Researcher: The target is 2-dehydro-3-deoxy-phosphogluconate aldolase from Oceanospirillales.

Target sequence: MLTAQDVLKRAYSVMPVMVIETIEQALPMAQALYDGGISVFEITLRSDCAVAAIELIKKHMPDCLVGAGTVINIEQLQAVHRAGADFVITPGATTELLETARDQNILLLPGVSSASDVMQAIGYGFNVLKLFPAEVVGGQSMLKSLAGPFPQVSFCPTGGIGLDNYRDYLALGNVECVGGSWLVPKSAVENGDWAEITRLAREVTLVS

Starting minibinder sequence: SERFRAQNWANYEASLRDLERRHGGSRNAREARRYFDAAKRAKEAGDRRKAIEYFVEFVDHYDAGKREAEELERRQ

This is the structural model for those sequences.
């Protein structure tokens, strides 16, 4: 049985936060990341093909974990679950989302931005969380402050994290991986420069 | 970016033509061609929902057809 902890451990250093603008980009982008050693994907619901892309990647790349990001309501939660998403990530959490995911056994990594958000998530049985938007809410200092009161919680900080600071986050005892989009730069995707995406992925997977 | 999007479709069509040379009589190869052509027509007509739907069907049949062709070649 896949757990949220398993997802973060398998993602290891960096979980790419991906916007797939056209369906034909889905497999080349995911393959480029996979060739660079990344097999856990967060696909955001920013485009009209996101749900189809999740389904396509899941079906044609069965060795990968495919998650849905930017899920903000129950309709989206159900849509990505039906599409076969292995996990779901929200930028925040509502009682309805937490309750529904718990009751339907949907693997959810809820977003939090405060101690109160963490307390709510724990109350519904979630202890693997996204800190979002990480740099805006205090970044490393916030994570250090949360470690004492919540020793059972693991975080995936996301927001404002890139090549210059991701290692500092990974050094924290309550951080299992970080979320970031620098591995899938818009220019490389728009230009079909999949080799650059593979190079960027290797930078964080081969030299750790 | 329109040039690179056109190149992605050309790359997929090149792969489809290779499948057609190797095993073009199969149902999966024929269905892959049908859906690929339908996806292109839907994209050119601006029907994004149908283009996505047909592209997914194309990939499914292409992948199945490719596996069938490789199985037959291995047995030879």
């Amino acid at each position: 049985m896949l757990t949220a902890q398993d997802v973060l451990k398998r993602a290891y250093s960096v979980m790419p936060v991906m916007v797939i603008e056209t369906i034909e980009q889905a497999l080349p982008m995911a393959q480029a990341l996979y060739d660079g050693g990344i097999s856990v994907f967060e696909i955001t619901l920013r485009s009209d093909c996101a749900v189809a892309a999740i389904e396509l990647i899941k079906k044609h790349m069965p060795d990968c974990l495919v998650g849905a990001g930017t899920v903000i309501n129950i309709e989206q939660l159900q849509a990505v679950h039906r599409a076969g998403a292995d996990f779901v990530i929200t930028p925040g959490a509502t009682t309805e989302l937490l309750e529904t995911a718990r009751d339907q056994n949907i693997l959810l990594l809820p977003g939090v931005s405060s101690a109160s958000d963490v307390m709510q998530a724990i109350g519904y049985g979630f202890n693997v969380l996204k800190l979002f938007p990480a740099e805006v809410v205090g970044g490393q200092s916030m994570l250090k402050s949360l470690a004492g009161p919540f020793p059972q919680v693991s975080f995936c900080p996301t927001g404002g994290i890139g090549l210059d600071n991701y290692r500092d986050y990974l050094a924290l005892g309550n951080v299992e991986c970080v979320g970031g989009s620098w591995l899938v730069p818009k220019s490389a995707v728009e230009n079909g420069d999949w080799a650059e995406i593979t190079r960027l992925a290797r930078e964080v997977t081969l030299v750790s | 970016s329109e040039r690179f999007r056109a190149q992605n479709w050309a790359n997929y069509e090149a792969s489809l033509r290779d499948l057609e040379r190797r095993h073009g009589g199969s149902r999966n190869a024929r269905e892959a061609r049908r859906y690929f052509d339908a996806a292109k027509r839907a994209k050119e007509a601006g029907d994004r929902r149908k283009a996505i739907e047909y592209f997914v069907e194309f990939v499914d049949h292409y992948d199945a057809g490719k596996r069938e062709a490789e199985e037959l070649e291995r047995r030879q």

All structures and binding outcomes here are predictions, with no experiment behind them.

What happens with phenylalanine in place of the binder's Ile52 and isoleucine in place of Phe55?

Modeller: Both sit on helix 3, Ile52 against the target's Ile23 and Cys49, and Phe55 against its Ile23 and Glu24. The predicted effect is negative, so the starting design remains the baseline. The mutant has no reliable pose, leaving its contacts unknown. Since the swap preserves composition, the placement of each shape probably matters.

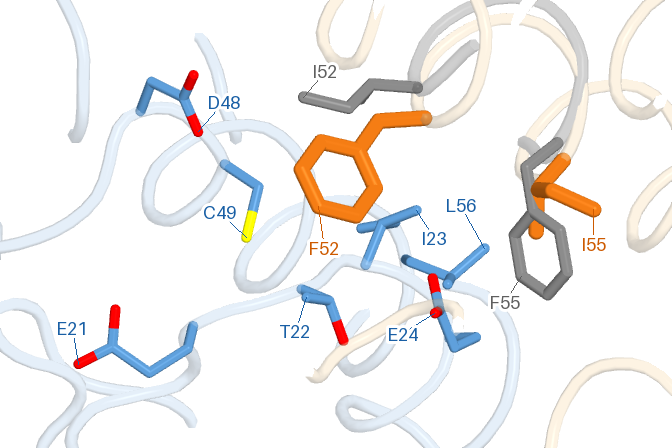
Phenylalanine in place of Ile52 and isoleucine in place of Phe55, overlaid on the earlier pose, with old side chains gray, new ones orange, and target residues including Ile23, Glu24 and Cys49 blue. Only one of the repeated predictions is pictured each time, with dashes for its possible hydrogen bonds; the discussion ignores those that don't recur across predictions.

Researcher: And leucine in place of the binder's Val59, with proline in place of Asp63?

Modeller: Further along helix 3, Val59 touches the target's Leu56 and His60, and Asp63 also meets that histidine. This mutant is predicted to bind more weakly and is dropped. It cannot be placed with confidence. Proline may disturb the helix, but its effect cannot be separated from leucine's.

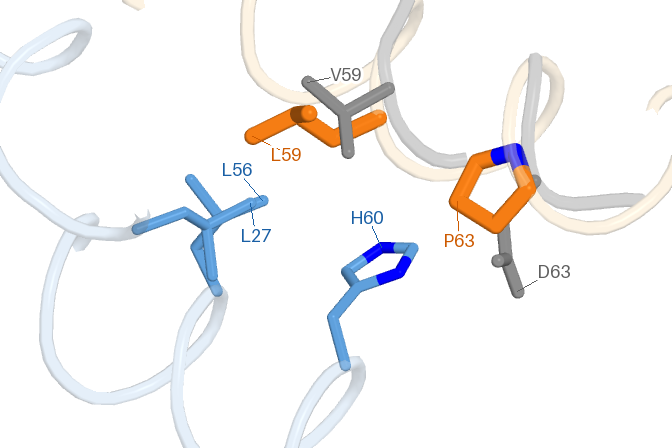
Leucine in place of Val59 and proline in place of Asp63, overlaid on the earlier pose near target Leu27, Leu56 and His60.

Researcher: What about leucine in place of the binder's Ala51?

Modeller: That helix 3 alanine has no steady target contact. The result is a predicted gain, and Leu51 enters the baseline. It only grazes the target's Thr22, Ile23 and Glu24, though its longer side chain may extend the nonpolar surface facing Ile23.

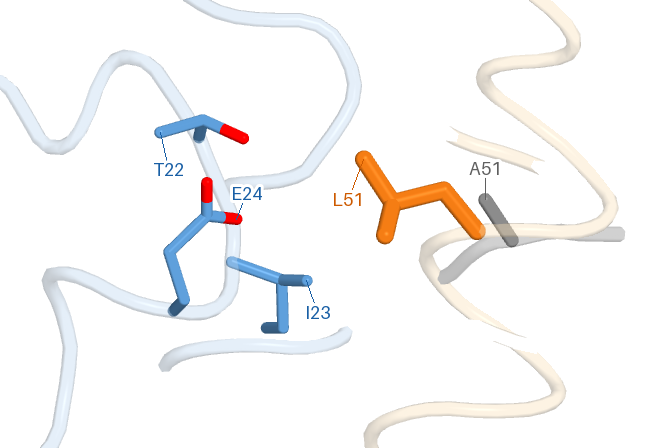
Leucine in place of Ala51, beside target Thr22, Ile23 and Glu24.

Researcher: How does leucine in place of the binder's Phe4 fare?

Modeller: Phe4, on helix 1, rests against the target's Asn191. Predicted binding is essentially unchanged, and the baseline keeps Phe4. Leucine makes the same contact, suggesting that the ring offers nothing special here.

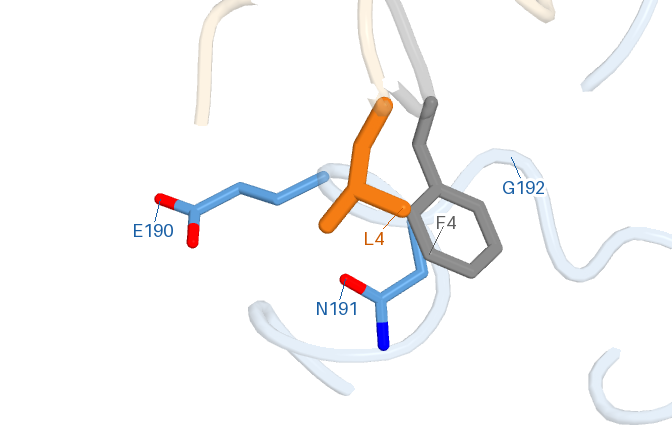
Leucine in place of Phe4, near target Glu190, Asn191 and Gly192.

Researcher: Suppose the binder has glycine in place of Phe4, serine in place of Arg5 and phenylalanine in place of Asp63?

Modeller: On helix 1, Phe4 meets the target's Asn191 and Arg5 brushes its Glu190. Asp63 touches and hydrogen-bonds to target His60. There is a large predicted gain, and all three substitutions are carried forward.

Gly4 and Ser5 only skim the target, while Phe63 lies against His60. The binder's Ser1 also gains a backbone-to-backbone hydrogen bond with target Glu190 and a hydrogen bond to Asn191. Smaller side chains may let the binder's tip settle closer, and phenylalanine may suit the histidine ring, but this mutant cannot apportion the credit.

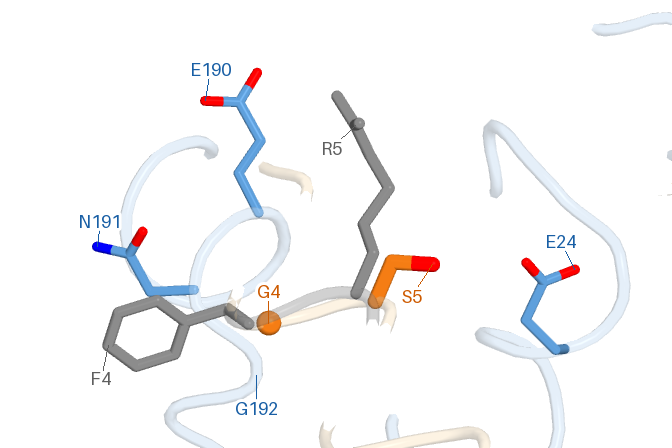
Glycine in place of Phe4 and serine in place of Arg5, near target Glu24, Glu190 and Asn191.

Researcher: What follows from serine in place of the binder's Phe63?

Modeller: Phe63 leans on the target's His60. The predicted effect is strongly negative, so phenylalanine stays. Serine hydrogen-bonds to that histidine, but this apparently cannot replace the broad contact of a ring.

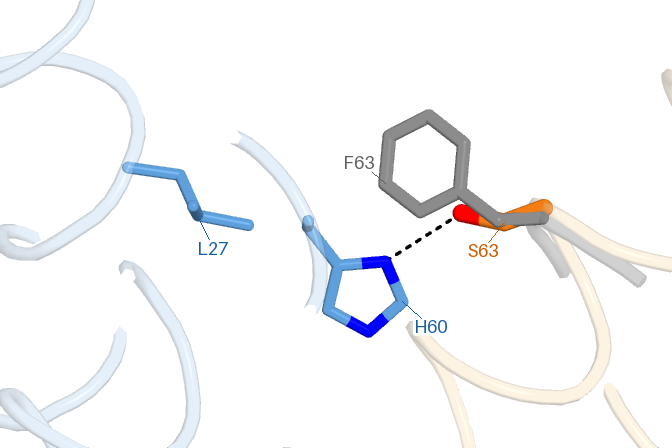
Serine in place of Phe63, beside target Leu27 and His60.

Researcher: And lysine in place of the binder's Trp9, with leucine in place of Ile52?

Modeller: Trp9, on helix 1, lies against target Glu24 and hydrogen-bonds to it. Ile52 touches the target's Ile23, Asp48 and Cys49. The mutant is predicted to bind much more weakly, and the baseline stands.

Lys9 finds no steady partner, Leu52 meets target Ile23 and Ala52, and the binder's Leu51 loses the packing it has against Ile23 in the baseline. A positive charge seemingly does not guarantee pairing with Glu24, although either substitution could cause the loss.

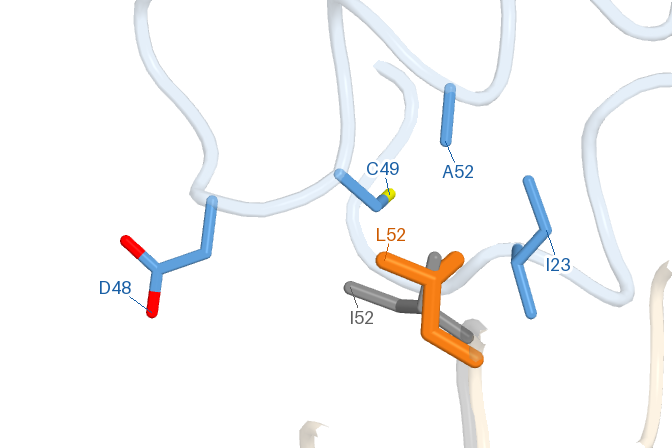
Leucine in place of Ile52, among target Ile23, Asp48, Cys49 and Ala52.

Researcher: What does histidine in place of the binder's Arg48 do?

Modeller: This helix 3 arginine lies along the target's Asp48, forms a salt bridge with it, and hydrogen-bonds to the backbone of target Glu21. A large predicted loss follows, so Arg48 is retained. Histidine makes no lasting contact, probably because it is shorter and mostly uncharged, a poor match for this acidic patch.

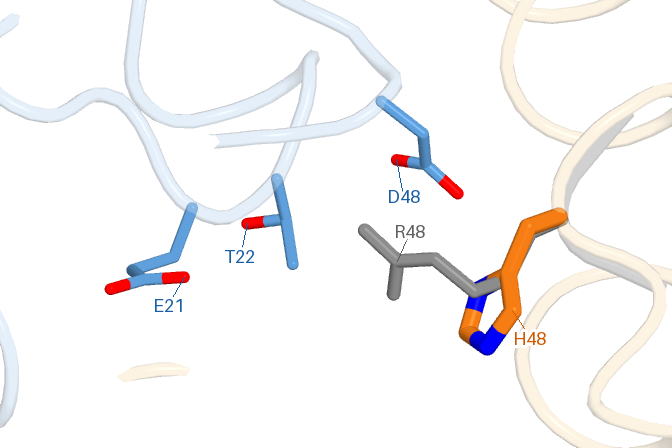
Histidine in place of Arg48, near target Glu21, Thr22 and Asp48.

Researcher: How about tryptophan in place of Gly4, glycine in place of Ser5 and aspartate in place of Asn8, all on the binder's helix 1?

Modeller: Gly4 lightly touches the target from Glu190 to Gly192, Ser5 brushes its Glu24 and Glu190, and Asn8 hydrogen-bonds to its Trp194. The predicted effect is negative, and none is kept.

Trp4 rests on Glu190, Gly5 grazes it, and Asp8 both touches and hydrogen-bonds to Trp194. However, the binder's Ser1 loses its hydrogen bonds to Glu190 and Asn191, which may outweigh the added packing.

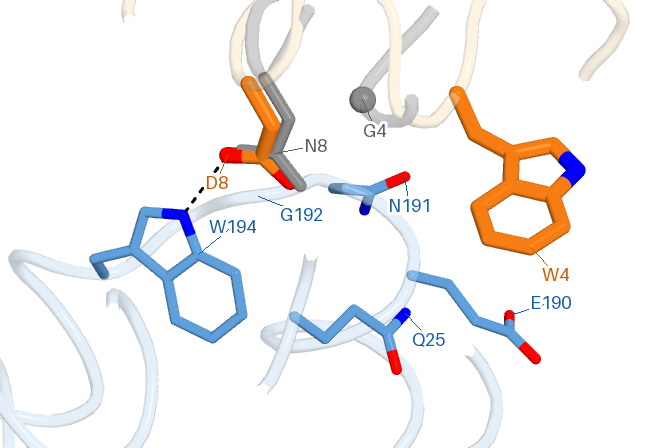
Tryptophan in place of Gly4 and aspartate in place of Asn8, near target Glu190, Asn191 and Trp194.

Researcher: What if the binder has arginine in place of Asn8, valine in place of Ile52 and threonine in place of Asp60?

Modeller: Asn8 bonds to target Trp194, and Ile52 contacts target Ile23, Asp48 and Cys49. Asp60, on helix 3, sits against the target's Lys59 in a salt bridge and hydrogen-bonds to its His60. The predicted loss is large, leaving the baseline as it is. No trustworthy pose emerges, so contacts cannot explain the result, though removing the charge opposite Lys59 could contribute.

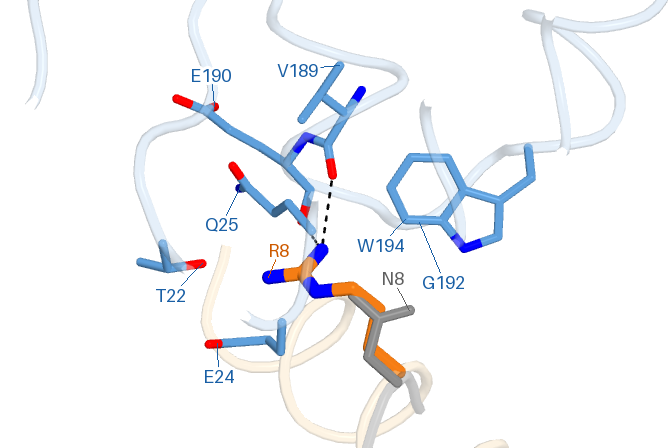
Arginine in place of Asn8, with target residues including Glu24, Gln25 and Trp194.

Researcher: And serine in place of the binder's Asn8, with phenylalanine in place of Leu51?

Modeller: Asn8 has its hydrogen bond to target Trp194, and Leu51 nestles against target Ile23. This mutant is predicted to bind far more weakly and is set aside.

Ser8 only skims target Glu24 and Trp194, while Phe51 still meets Ile23. The binder's Gly4 gains a backbone hydrogen bond with target Glu190, but Trp9 loses its hold on Glu24, and Arg48 its packing against target Asp48. Either substitution might shift the binder enough to loosen these neighbours.

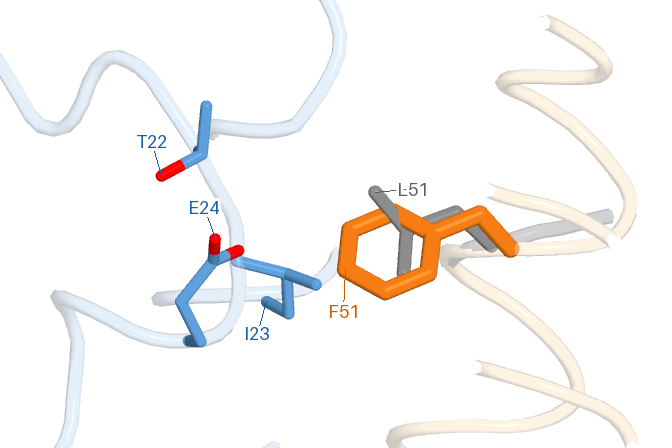
Phenylalanine in place of Leu51, beside target Thr22, Ile23 and Glu24.

Researcher: What comes of threonine in place of the binder's Ser1 and leucine in place of Asn8?

Modeller: Ser1, in the N-terminal loop, hydrogen-bonds to the target's Glu190 backbone and Asn191, and Asn8 to its Trp194. The predicted effect is strongly positive, and both substitutions join the baseline.

Thr1 keeps the backbone-to-backbone bond and the bond to Asn191. Leu8 fits against target Glu24, Gln25, Pro28 and Trp194. Covering the proline and tryptophan rings with a nonpolar side chain plausibly outweighs the lost hydrogen bond, although this pair alone does not isolate leucine.

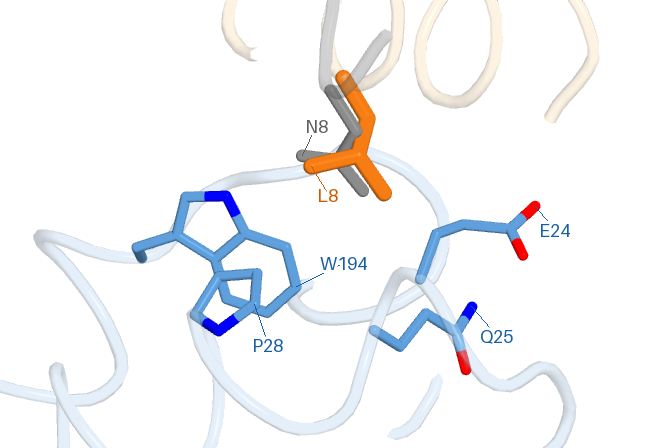
Leucine in place of Asn8, among target Glu24, Gln25, Pro28 and Trp194.

Researcher: How about serine in place of the binder's Thr1, with glutamate in place of Asp37?

Modeller: Thr1 bonds to target Glu190 and Asn191, while Asp37, on helix 2, has no steady target contact. The predicted effect is neutral, so the baseline holds. Serine makes the same bonds, and Glu37 stays unengaged. This suggests that Leu8 supplies most of the preceding gain.

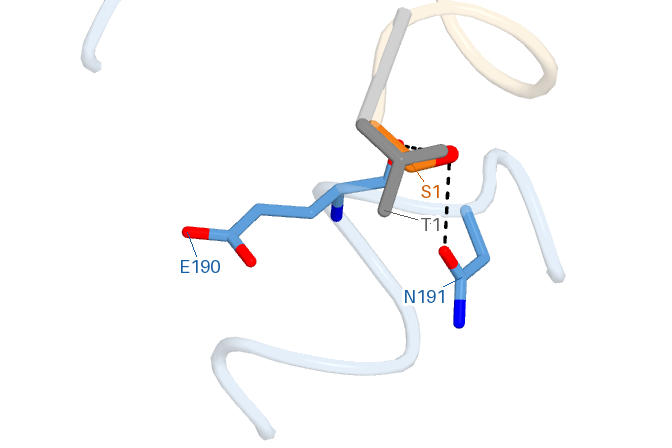
Serine in place of Thr1, beside target Glu190 and Asn191.

Researcher: What about alanine in place of both Leu8 and Phe55 in the binder?

Modeller: Leu8 contacts the target's Glu24, Gln25, Pro28 and Trp194, and Phe55 its Ile23, Glu24 and Leu56. The outcome is a large predicted loss, and neither alanine is adopted. There is no dependable pose. Methyl groups are probably too small to cover these surfaces, but each position's share is unknown.

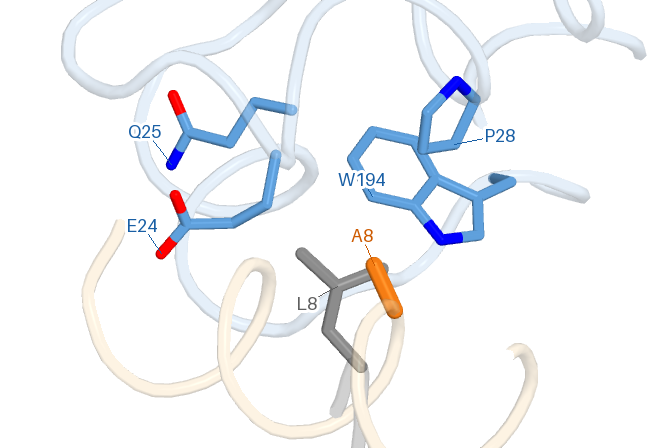
Alanine in place of Leu8, overlaid on the earlier pose near target Glu24, Gln25, Pro28 and Trp194.

Researcher: And lysine in place of the binder's Arg48?

Modeller: Arg48 has its packing and salt bridge with target Asp48, plus the bond to the target's Glu21 backbone. Predicted binding is about the same, and arginine stays. Lysine only brushes Asp48, so the contacts do not explain the tolerance. Taken with the histidine mutant, it suggests that length and positive charge matter more than the exact bonds.

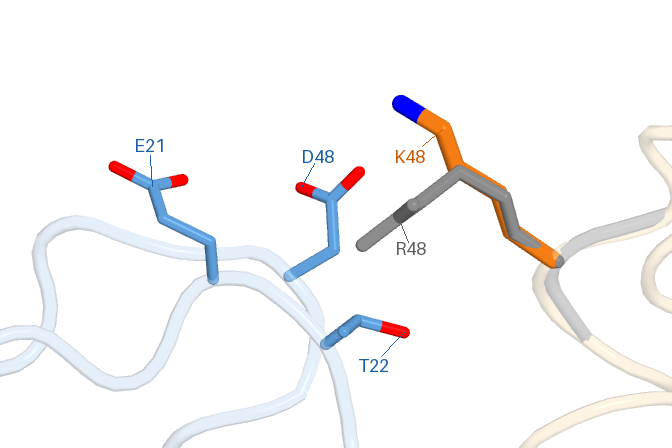
Lysine in place of Arg48, near target Glu21, Thr22 and Asp48.

Researcher: Which design ranks highest overall?

Modeller: The current baseline, which differs from the start by Thr1, Gly4, Ser5, Leu8, Leu51 and Phe63. It is predicted to bind much more tightly than the starting design, with a confidently modelled interface.

Final sequence: TERGSAQLWANYEASLRDLERRHGGSRNAREARRYFDAAKRAKEAGDRRKLIEYFVEFVDHYFAGKREAEELERRQ

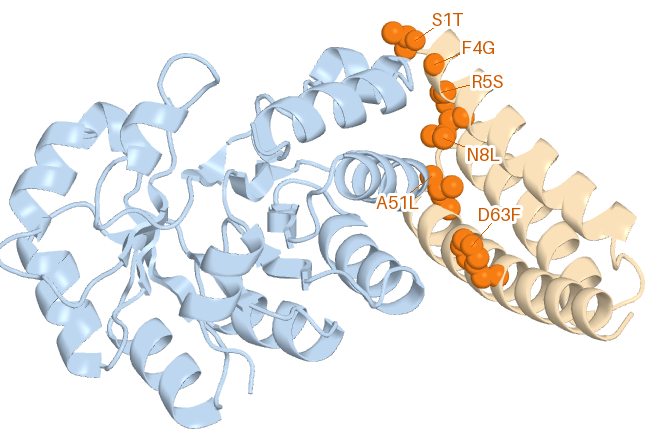
The whole final complex, with the target pale blue, the binder pale orange and side chains that differ from the start as orange spheres.

Researcher: What does this target want from a binder?

Modeller: The predictions favor a nonpolar face on helix 3. The binder's Leu51, Ile52 and Phe55 gather around target Ile23, Val56 and Val59 meet target Leu56, and Phe63 sets a ring against target His60. On helix 1, they favor leucine at position 8, against target Pro28 and Trp194.

Polar partners complete the modelled interface. Binder position 48 suits arginine or lysine near target Asp48, and Asp60 pairs with target Lys59. The binder's Trp9, Tyr12 and Lys43 engage target Glu24, though the last two are never varied. Serine or threonine at position 1 bonds to target Glu190 and Asn191, perhaps helped by small residues at positions 4 and 5.

The clearest things to avoid in the binder are histidine at 48 and serine at 63. Less certainly, because the evidence comes from combined substitutions, the predictions also disfavor proline in helix 3, tryptophan at 4, small or charged residues at 8, replacing Trp9 or Asp60, and reshaping the cluster at 51, 52 and 55.